Designing an antibody Fv against archaeal SepF

Target, the archaeal cell division protein SepF: MDLDLSDYEEVVENEPAEMYIRIAELNNLNDIPDLKKEIYNGNMLLVDISLIKQDKFNLDRAIKELKQVVEDTHGDIAGIGEDQIILAPMGVRINRSKIIGAKK

Starting antibody Fv: VH: QVQLVQSGAEVKKPGASVKVSCKASGYTFRFYFMHWVRQAPGQGLEWMGWINIKNGLTNYTQMFQGRVTMTRDTSISTAYMEVSRLRSDDTAVYYCARSREFNYHGTILDVWGKGTTVTVSS VL: QSALTQPPSASGSPGQSVTISCTGTSSDVGYRSYVSWYQQHPGKAPKLMIYEDSKRPSGVPDRFSGSKSGNTASLTVSGLQAEDEADYYCSSDADGIDVVFGGGTKLTVL

The two are predicted to dock like this:
């Protein structure tokens, strides 16, 4: 079955969404303020950390800051695979159990 | 058209609380932040904090932590700011002002209420 | 938290230009920060005059201009008129989410 999702996206873009999932690439600590703002706005983030991983010191500082904003806003944060993290705003929780996939 | 209408002047004694209202009209209330800014007689503007109308998340300056509560009622498009344990140096005009969600353009307080005078005297 | 520093007063004669400064740090005025300017007449609420360092909202005359260099933002009022006599405040959200106002500048038209 071929479903043309562009029709559904057009309808969605006619109204502001209650929440967006924002996609970001974390390159350095200067990116952190904009990530925090998304959480304060009530949006989710999917953040690629592959470029900053080589800099362990700055990665640890970035993760610490993101954990703090999540704690302050009663949101959530979790890793996905090797190179991505997800952040959730107030009122959203990340269920760490897979709904499809092998349990160990 | 876009308006913020604030409640009337208040006179309070030290130790009391005051709750100021700010009724919004002419725009979609829940998509904005509401800020509160006070101004003591003859002094400059002092930012107190904001509330995200959509989800109720608040952020206050350190000076007001534990004494201020910002709330909203989306059913009547009204934001509230309450200061407890009032002191004489809380005497000021209290303004509400809106901003859009955080973005690349900084925080822009584009519409202000006319202010609510709160006088704290013994 | 750094305060934004403004001169307490400025003055000019009708038709002249006056520039009001707003000085902070690289984190609150400089790189990746935006400054807004507000005009306040006595007994009135502040009014937004400049946003994003240099942009004017609809209805603000182009004789009001904003600029920024290094850690200093500037508001220039050219063609000074009597009605421009007011207090002027700069603001920034340089720590990301908190608003900081300058101390204000009283502009007198001589």
């Amino acid at each position: 079955m071929d479903l043309d999702l562009s029709d559904y996206e057009e309808v969605v873009e006619n109204e502001p969404a209650e929440m967006y999932i924002r996609i970001a690439e974390l390159n350095n600590l200067n990116d952190i303020p904009d990530l925090k703002k998304e959480i304060y706005n009530g949006n989710m983030l999917l953040v690629d950390i592959s470029l900053i991983k080589q800099d362990k010191f700055n990665l640890d500082r970035a993760i610490k800051e993101l954990k703090q904003v999540v704690e302050d806003t009663h949101g959530d944060i979790a890793g996905i695979g090797e190179d991505q993290i997800i952040l959730a705003p107030m009122g959203v929780r990340i269920n760490r159990s897979k709904i499809i996939g092998a349990k160990k | 058209q876009v308006q913020l209408v604030q409640s009337g002047a208040e006179v309070k004694k030290p130790g009391a609380s005051v709750k100021v209202s700010c009724k919004a009209s002419g725009y979609t209330f829940r998509f904005y932040f509401m800020h509160w800014v006070r101004q003591a007689p003859g002094q400059g503007l002092e930012w107190m904090g904001w509330i995200n109308i959509k989800n109720g998340l608040t952020n206050y300056t350190q000076m007001f932590q534990g004494r201020v509560t910002m709330t909203r009622d989306t059913s009547i498009s009204t934001a509230y700011m309450e200061v407890s344990r009032l002191r004489s140096d809380d005497t000021a005009v209290y303004y509400c002002a809106r901003s859009r969600e955080f973005n690349y353009h900084g925080t822009i307080l584009d519409v202000w209420g006319k202010g609510t005078t709160v006088t704290v005297s013994s | 938290q750094s305060a934004l520093t403004q001169p307490p007063s400025a003055s000019g004669s009708p038709g002249q230009s006056v520039t009001i400064s707003c000085t902070g740090t690289s984190s609150d005025v400089g790189y990746r920060s935006y400054v807004s300017w507000y005009q306040q007449h006595p007994g009135k609420a502040p009014k937004l005059m400049i946003y994003e360092d240099s942009k004017r909202p609809s209805g603000v005359p182009d004789r009001f201009s904003g600029s920024k260099s290094g850690n200093t933002a500037s508001l220039t009022v050219s063609g000074l008129q009597a009605e421009d006599e007011a207090d002027y405040y700069c603001s920034s959200d340089a720590d990301g989410i908190d608003v900081v106002f300058g101390g204000g500048t009283k502009l007198t038209v001589l």

The site is a largely helical patch from target Asn30 to Asn41, joined by Asp72, Thr73 and loop residues such as Glu18 and Met90. At the start, heavy-chain Trp50, Leu57 and Phe102 and light-chain Ile97 surround target Tyr40. Heavy-chain Arg30 pairs with target Glu18, and light-chain Arg32 with target Asp34. Numbering is sequential along each chain.

All structures and binding outcomes here are computed, and none has been measured. Each variant is compared with the parent sequence, meaning the best design so far.

Claim: heavy-chain Leu57Ile binds better than the parent sequence. Agree or disagree?

Prediction: Disagree; it is about equal. In CDR-H2, isoleucine rests against target Tyr40, Thr73 and Met90 just as leucine does, suggesting that this spot accepts either similarly sized aliphatic side chain. Leucine stays.

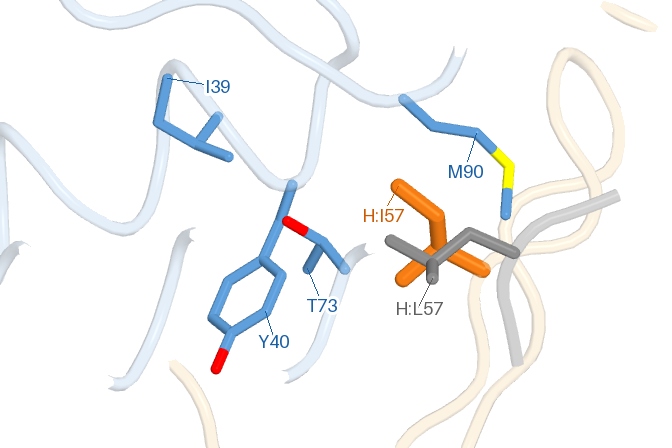
Heavy-chain Leu57Ile near target Tyr40, Thr73 and Met90, with the old side chain gray, the new one orange and target residues blue. Each close-up shows one of several predicted models, with close polar atoms joined by dashes; a bond that most other predictions lack is treated as absent in the text.

Is heavy-chain Glu101Met/light-chain Ile97Val better, worse or the same for binding?

Prediction: Better. Methionine in CDR-H3 keeps glutamate's contact with target Asn41, and valine in CDR-L3 keeps isoleucine's with target Tyr40. Shedding a charge that has no salt-bridge partner may help, but the contacts do not explain the gain, and neither edit can be credited alone. Both enter the parent sequence.

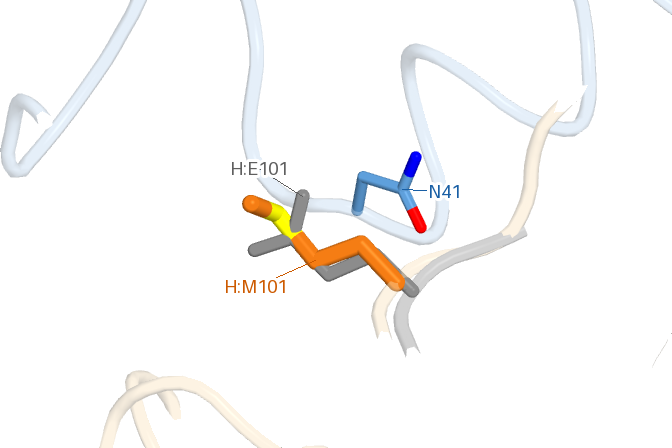
Heavy-chain Glu101Met beside target Asn41.

How does heavy-chain Lys54Pro affect the favourability of binding?

Prediction: It goes down sharply. This CDR-H2 lysine lies against target Glu18 and hydrogen-bonds to the backbone of target Glu18 and Asn41. Proline makes no lasting contact, and the antibody shifts. The loss of a hydrogen-bond donor and the new constraint on the loop could both contribute. Lysine stays.

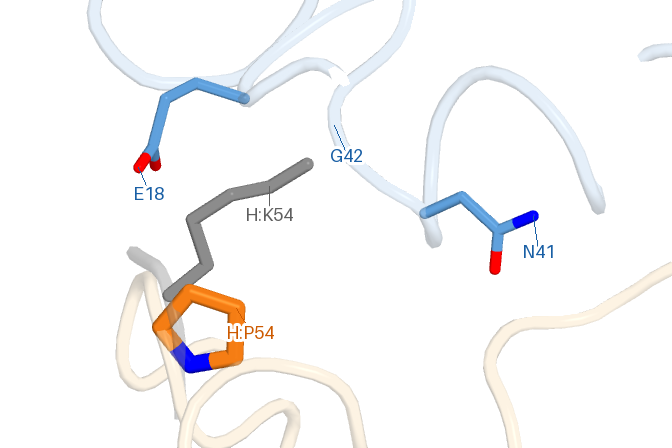
Heavy-chain Lys54Pro near target Glu18, Asn41 and Gly42.

Is binding diminished in the heavy-chain Phe31Asn/Phe102Leu variant?

Prediction: Yes, diminished. In CDR-H1, asparagine gives up Phe31's contacts with target Pro16 and Glu18. In CDR-H3, leucine keeps the contacts with target Lys37 and Tyr40 and the backbone hydrogen bond to target Asn41, but no longer nestles against Asn41. Light-chain Asp93 also loses its salt bridge to target Lys37. Reduced nonpolar coverage is a plausible cause, though the edits cannot be separated. Neither is kept.

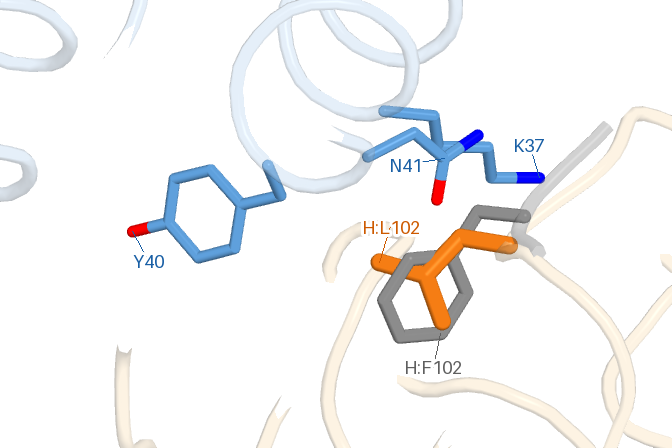
Heavy-chain Phe102Leu near target Lys37, Tyr40 and Asn41, with the old binder superimposed on the new pose.

Would heavy-chain Phe102Val be preferred over the parent sequence for engaging the target?

Prediction: No, the parent binds better. Valine holds none of phenylalanine's contacts with target Lys37, Tyr40 and Asn41. The antibody repositions, and heavy-chain Tyr104 leaves target Asp34. Valine is probably too short to span this stretch of helix, and the edit is dropped.

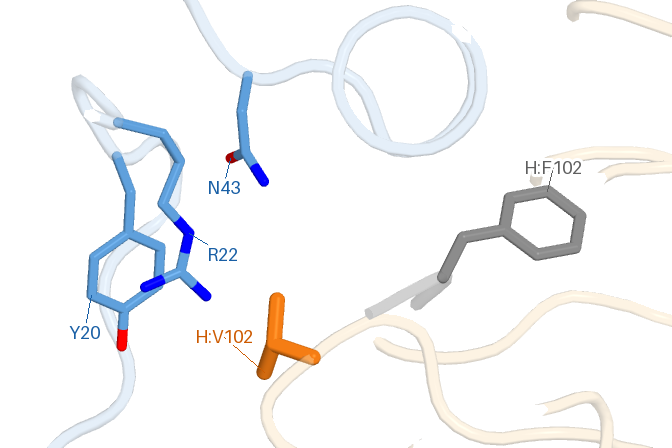
Heavy-chain Phe102Val near target Tyr20, Arg22 and Asn43, with the old binder superimposed on the new pose.

Claim: heavy-chain Asn52Val/Met101Ala binds better than the parent sequence. Agree or disagree?

Prediction: Disagree; it binds far worse. In the parent, Asn52 of CDR-H2 hydrogen-bonds to the backbone of target Tyr40, and Met101 touches target Asn41. The variant cannot be placed reliably on the target, so its contacts are unknown. Valine's side chain cannot hydrogen-bond and alanine has little reach, so either edit might be responsible. Both are discarded.

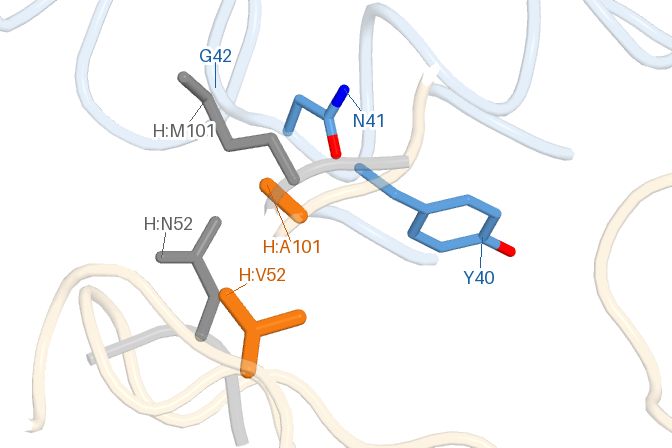
Heavy-chain Asn52Val/Met101Ala near target Tyr40, Asn41 and Gly42.

Is heavy-chain Phe102His better, worse or the same for binding?

Prediction: Worse. Histidine meets target Tyr20 instead of Lys37, Tyr40 and Asn41. Heavy-chain Met101 picks up a backbone hydrogen bond to target Asn41, but heavy-chain Lys54 loses its own bond to that residue. A smaller, more polar ring seems a poor substitute here, and phenylalanine stays.

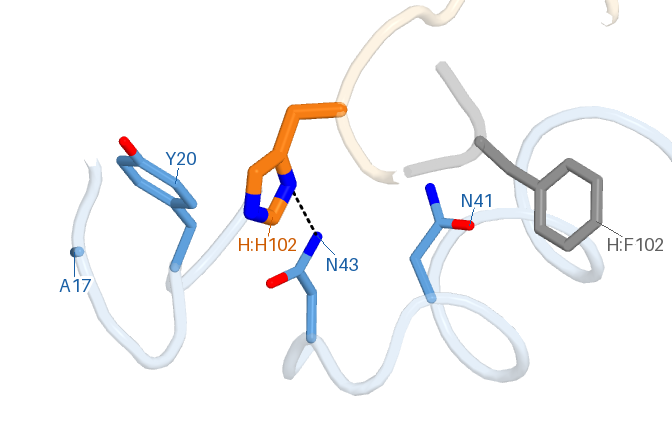
Heavy-chain Phe102His near target Ala17, Tyr20, Asn41 and Asn43, with the old binder superimposed on the new pose.

How does heavy-chain Leu57Thr affect the favourability of binding?

Prediction: It goes down. Threonine still touches target Thr73 but loses Tyr40 and Met90. Since isoleucine is tolerated, the likely problem is threonine's shorter reach and polar hydroxyl rather than its branching. The parent is unchanged.

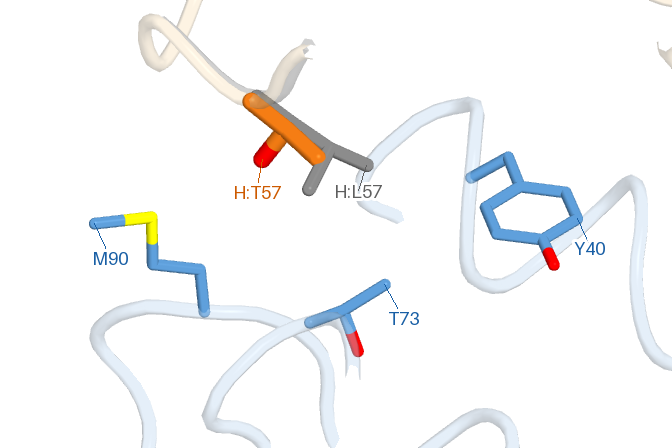
Heavy-chain Leu57Thr near target Tyr40, Thr73 and Met90.

Is binding diminished in the heavy-chain Trp50Phe variant?

Prediction: No; it is enhanced. Either ring at this CDR-H2 position lies against target Tyr40. With phenylalanine, heavy-chain Asn59 also reaches Tyr40, light-chain Tyr31 meets target Asn30, and light-chain Val97 meets target Lys36, although heavy-chain Arg30 fits less closely against target Glu18. The smaller ring may let its neighbours settle closer to the helix. Phe50 joins the parent sequence.

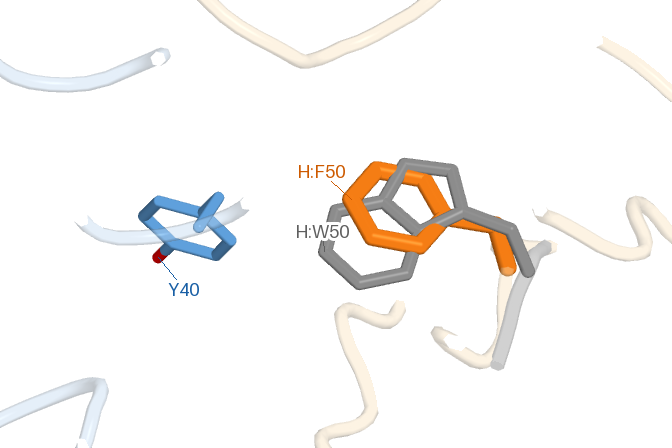
Heavy-chain Trp50Phe beside target Tyr40.

Would light-chain Tyr31Leu be preferred over the parent sequence for engaging the target?

Prediction: No; neither binds better. Leucine in CDR-L1 gives up tyrosine's contact with target Asn30, and light-chain Arg32 loses a salt bridge to target Asp31. These contacts at the end of the site apparently add little. Tyrosine stays.

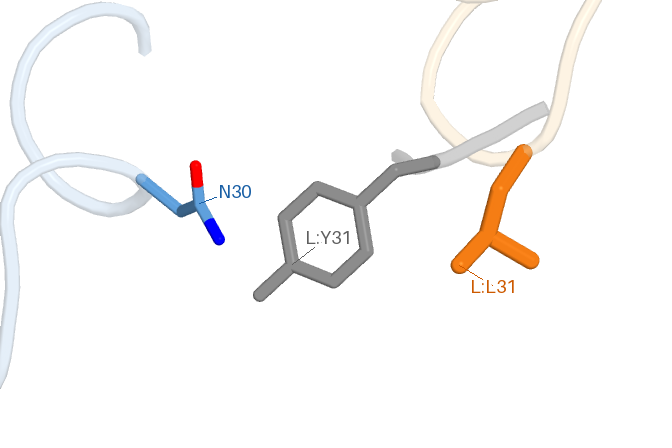
Light-chain Tyr31Leu near target Asn30.

Claim: heavy-chain Leu57Trp binds better than the parent sequence. Agree or disagree?

Prediction: Disagree; it binds much worse. Tryptophan keeps target Thr73 and Met90 and adds Gly42 and Pro89, but loses Tyr40. The bulky ring probably cannot sit where leucine does, and touching more of the target does not compensate. The edit is dropped.

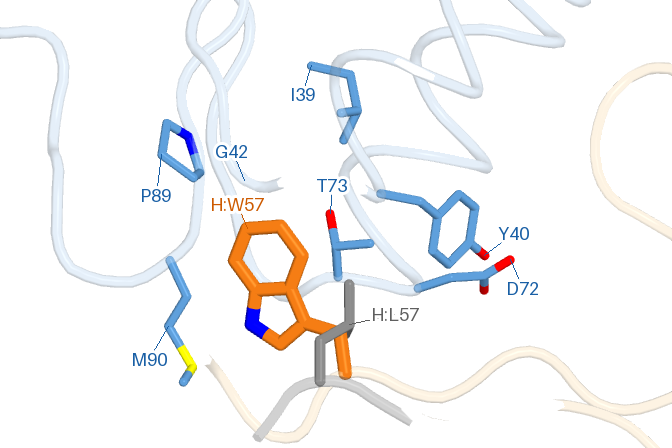
Heavy-chain Leu57Trp near target Tyr40, Gly42, Thr73, Pro89 and Met90.

Is heavy-chain Asn55Thr better, worse or the same for binding?

Prediction: About the same. Both small polar side chains only graze target Gly42 and Met90, so little seems to be at stake in this CDR-H2 swap. Asparagine stays.

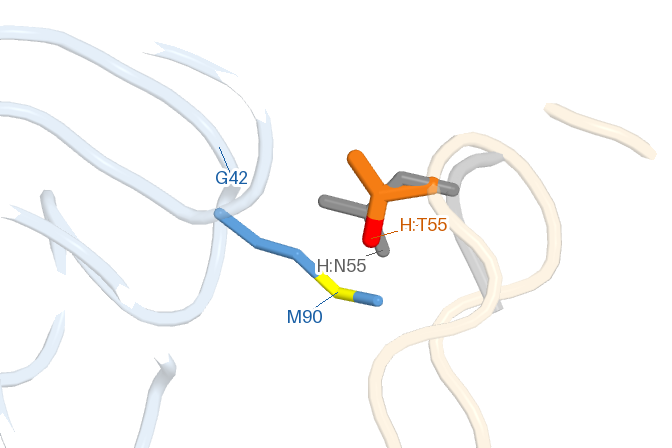
Heavy-chain Asn55Thr near target Gly42 and Met90.

How does light-chain Asp93Glu affect the favourability of binding?

Prediction: It goes up. Both acids form a salt bridge from CDR-L3 to target Lys37. With glutamate, heavy-chain Tyr104 gains a hydrogen bond to the backbone of target Asp34, and the backbone of light-chain Gly96 gains one to target Lys37, while light-chain Tyr31 leaves target Asn30. The extra methylene may preserve the charge pair while letting nearby loops fit better. Glu93 is carried forward.

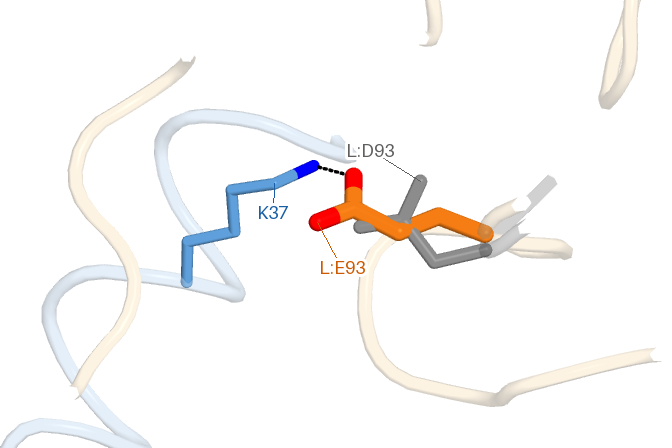
Light-chain Asp93Glu beside target Lys37, with the old binder superimposed on the new pose.

Is binding diminished in the heavy-chain Phe31Trp/Phe102Tyr variant?

Prediction: Yes, diminished. Phe31 has no lasting contact in this parent, whereas tryptophan reaches target Pro16, Ala17 and Glu18. Tyr102 keeps target Asn41 but trades Lys37 and Tyr40 for Pro16 and Tyr20. The antibody shifts, and heavy-chain Tyr104 moves from target Asp34 to Arg22. The new contacts seem not to repay those lost along the helix, though neither edit can be blamed alone. Neither is kept.

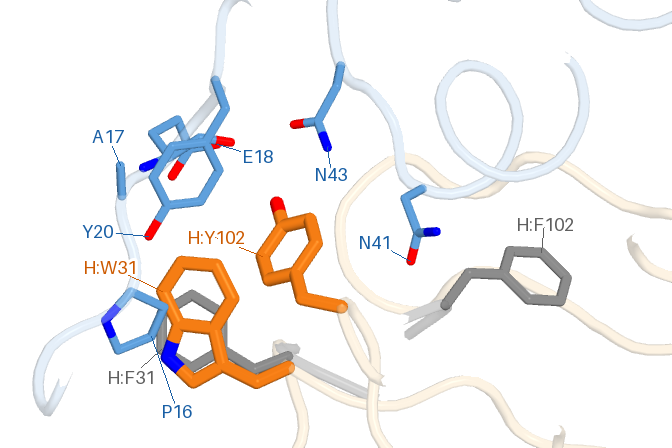
Heavy-chain Phe31Trp/Phe102Tyr near target Pro16, Glu18, Tyr20 and Asn41, with the old binder superimposed on the new pose.

Would light-chain Arg32Ser be preferred over the parent sequence for engaging the target?

Prediction: No; they are about equal. This CDR-L1 arginine forms a salt bridge with target Asp34 and a hydrogen bond to the backbone of target Asn30. Serine makes neither, and the pose moves. Polar contacts at an edge may be worth little because water can replace them. Arginine stays.

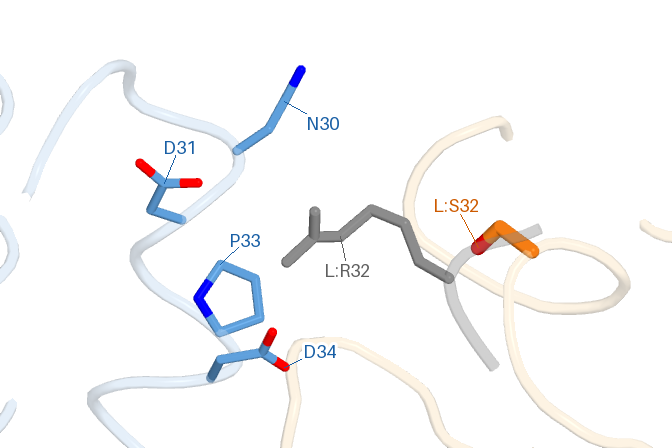
Light-chain Arg32Ser near target Asn30, Asp31, Pro33 and Asp34.

Claim: heavy-chain Leu57Phe binds better than the parent sequence. Agree or disagree?

Prediction: Disagree; it binds far worse. Phenylalanine keeps target Tyr40 and Thr73 but loses Met90. The antibody is displaced, and heavy-chain Tyr104 loses its hydrogen bond to target Asp34 and its contact with Lys37. As with tryptophan, a large rigid ring appears to be the wrong shape for this spot. Leucine stays.

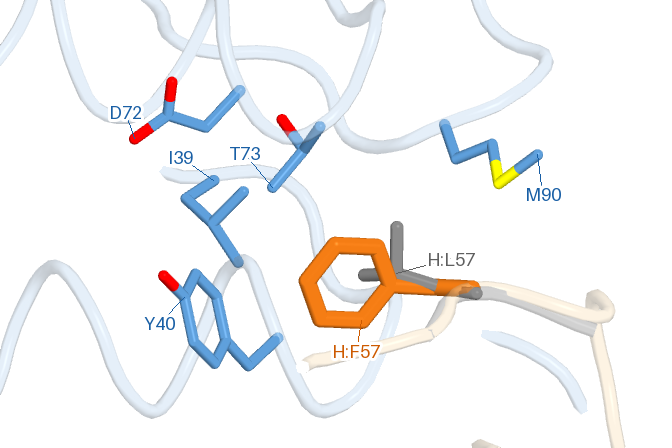
Heavy-chain Leu57Phe near target Tyr40, Thr73 and Met90.

Is heavy-chain Arg30Lys/light-chain Gly96Pro better, worse or the same for binding?

Prediction: Worse. Lysine in CDR-H1 preserves the salt bridge to target Glu18. Proline in CDR-L3 touches target Lys36 and Tyr40 but loses glycine's backbone hydrogen bond to target Lys37. The pose shifts, breaking backbone hydrogen bonds between light-chain Asp95 and target Lys36 and between heavy-chain Tyr104 and target Asp34. Proline's rigidity and missing amide hydrogen make it the likelier cause, but it is not tested alone. Neither edit is kept.

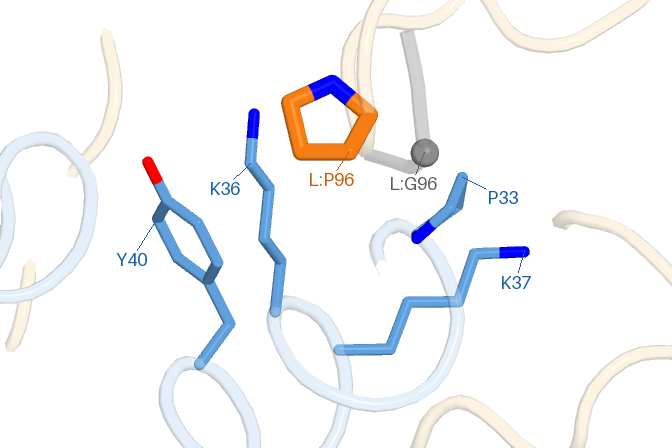
Light-chain Gly96Pro near target Pro33, Lys36, Lys37 and Tyr40.

The best design carries heavy-chain Trp50Phe/Glu101Met and light-chain Asp93Glu/Ile97Val. It is predicted to bind far better than the starting antibody, with a confidently modelled interface.

Final sequence: VH: QVQLVQSGAEVKKPGASVKVSCKASGYTFRFYFMHWVRQAPGQGLEWMGFINIKNGLTNYTQMFQGRVTMTRDTSISTAYMEVSRLRSDDTAVYYCARSRMFNYHGTILDVWGKGTTVTVSS VL: QSALTQPPSASGSPGQSVTISCTGTSSDVGYRSYVSWYQQHPGKAPKLMIYEDSKRPSGVPDRFSGSKSGNTASLTVSGLQAEDEADYYCSSEADGVDVVFGGGTKLTVL

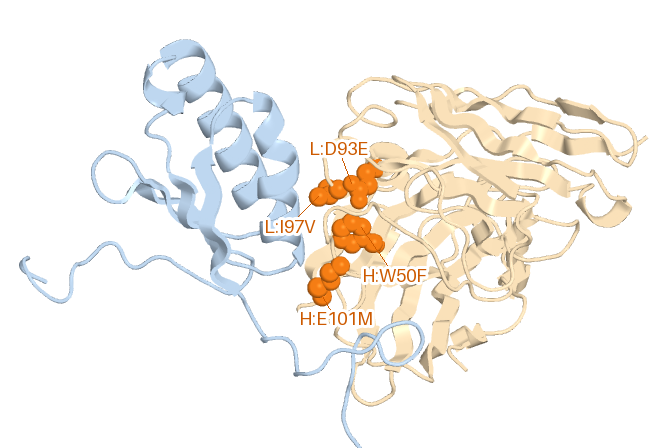
The final complex, with the target pale blue, the binder pale orange and side chains that differ from the start as orange spheres.

The predictions favor a binder that closely surrounds target Tyr40 and holds the neighbouring Lys37 and Asn41. In the heavy chain, that means phenylalanine rather than tryptophan at 50, leucine or isoleucine at 57, and phenylalanine at 102. Heavy-chain Met101 and light-chain Val97 are favored as a pair. Around this core, the predictions favor glutamate at light-chain 93 to meet target Lys37, and keeping heavy-chain Lys54 and probably Asn52 as hydrogen-bond donors to the target backbone. Light-chain 31 and 32 and heavy-chain 55 tolerate the replacements tried.

The changes to avoid are aromatic rings or a short polar side chain at heavy-chain 57, smaller or more polar residues at heavy-chain 102, and proline at heavy-chain 54 and probably light-chain 96. Added bulk that reaches new surface at the expense of the fit around target Tyr40 is not predicted to pay.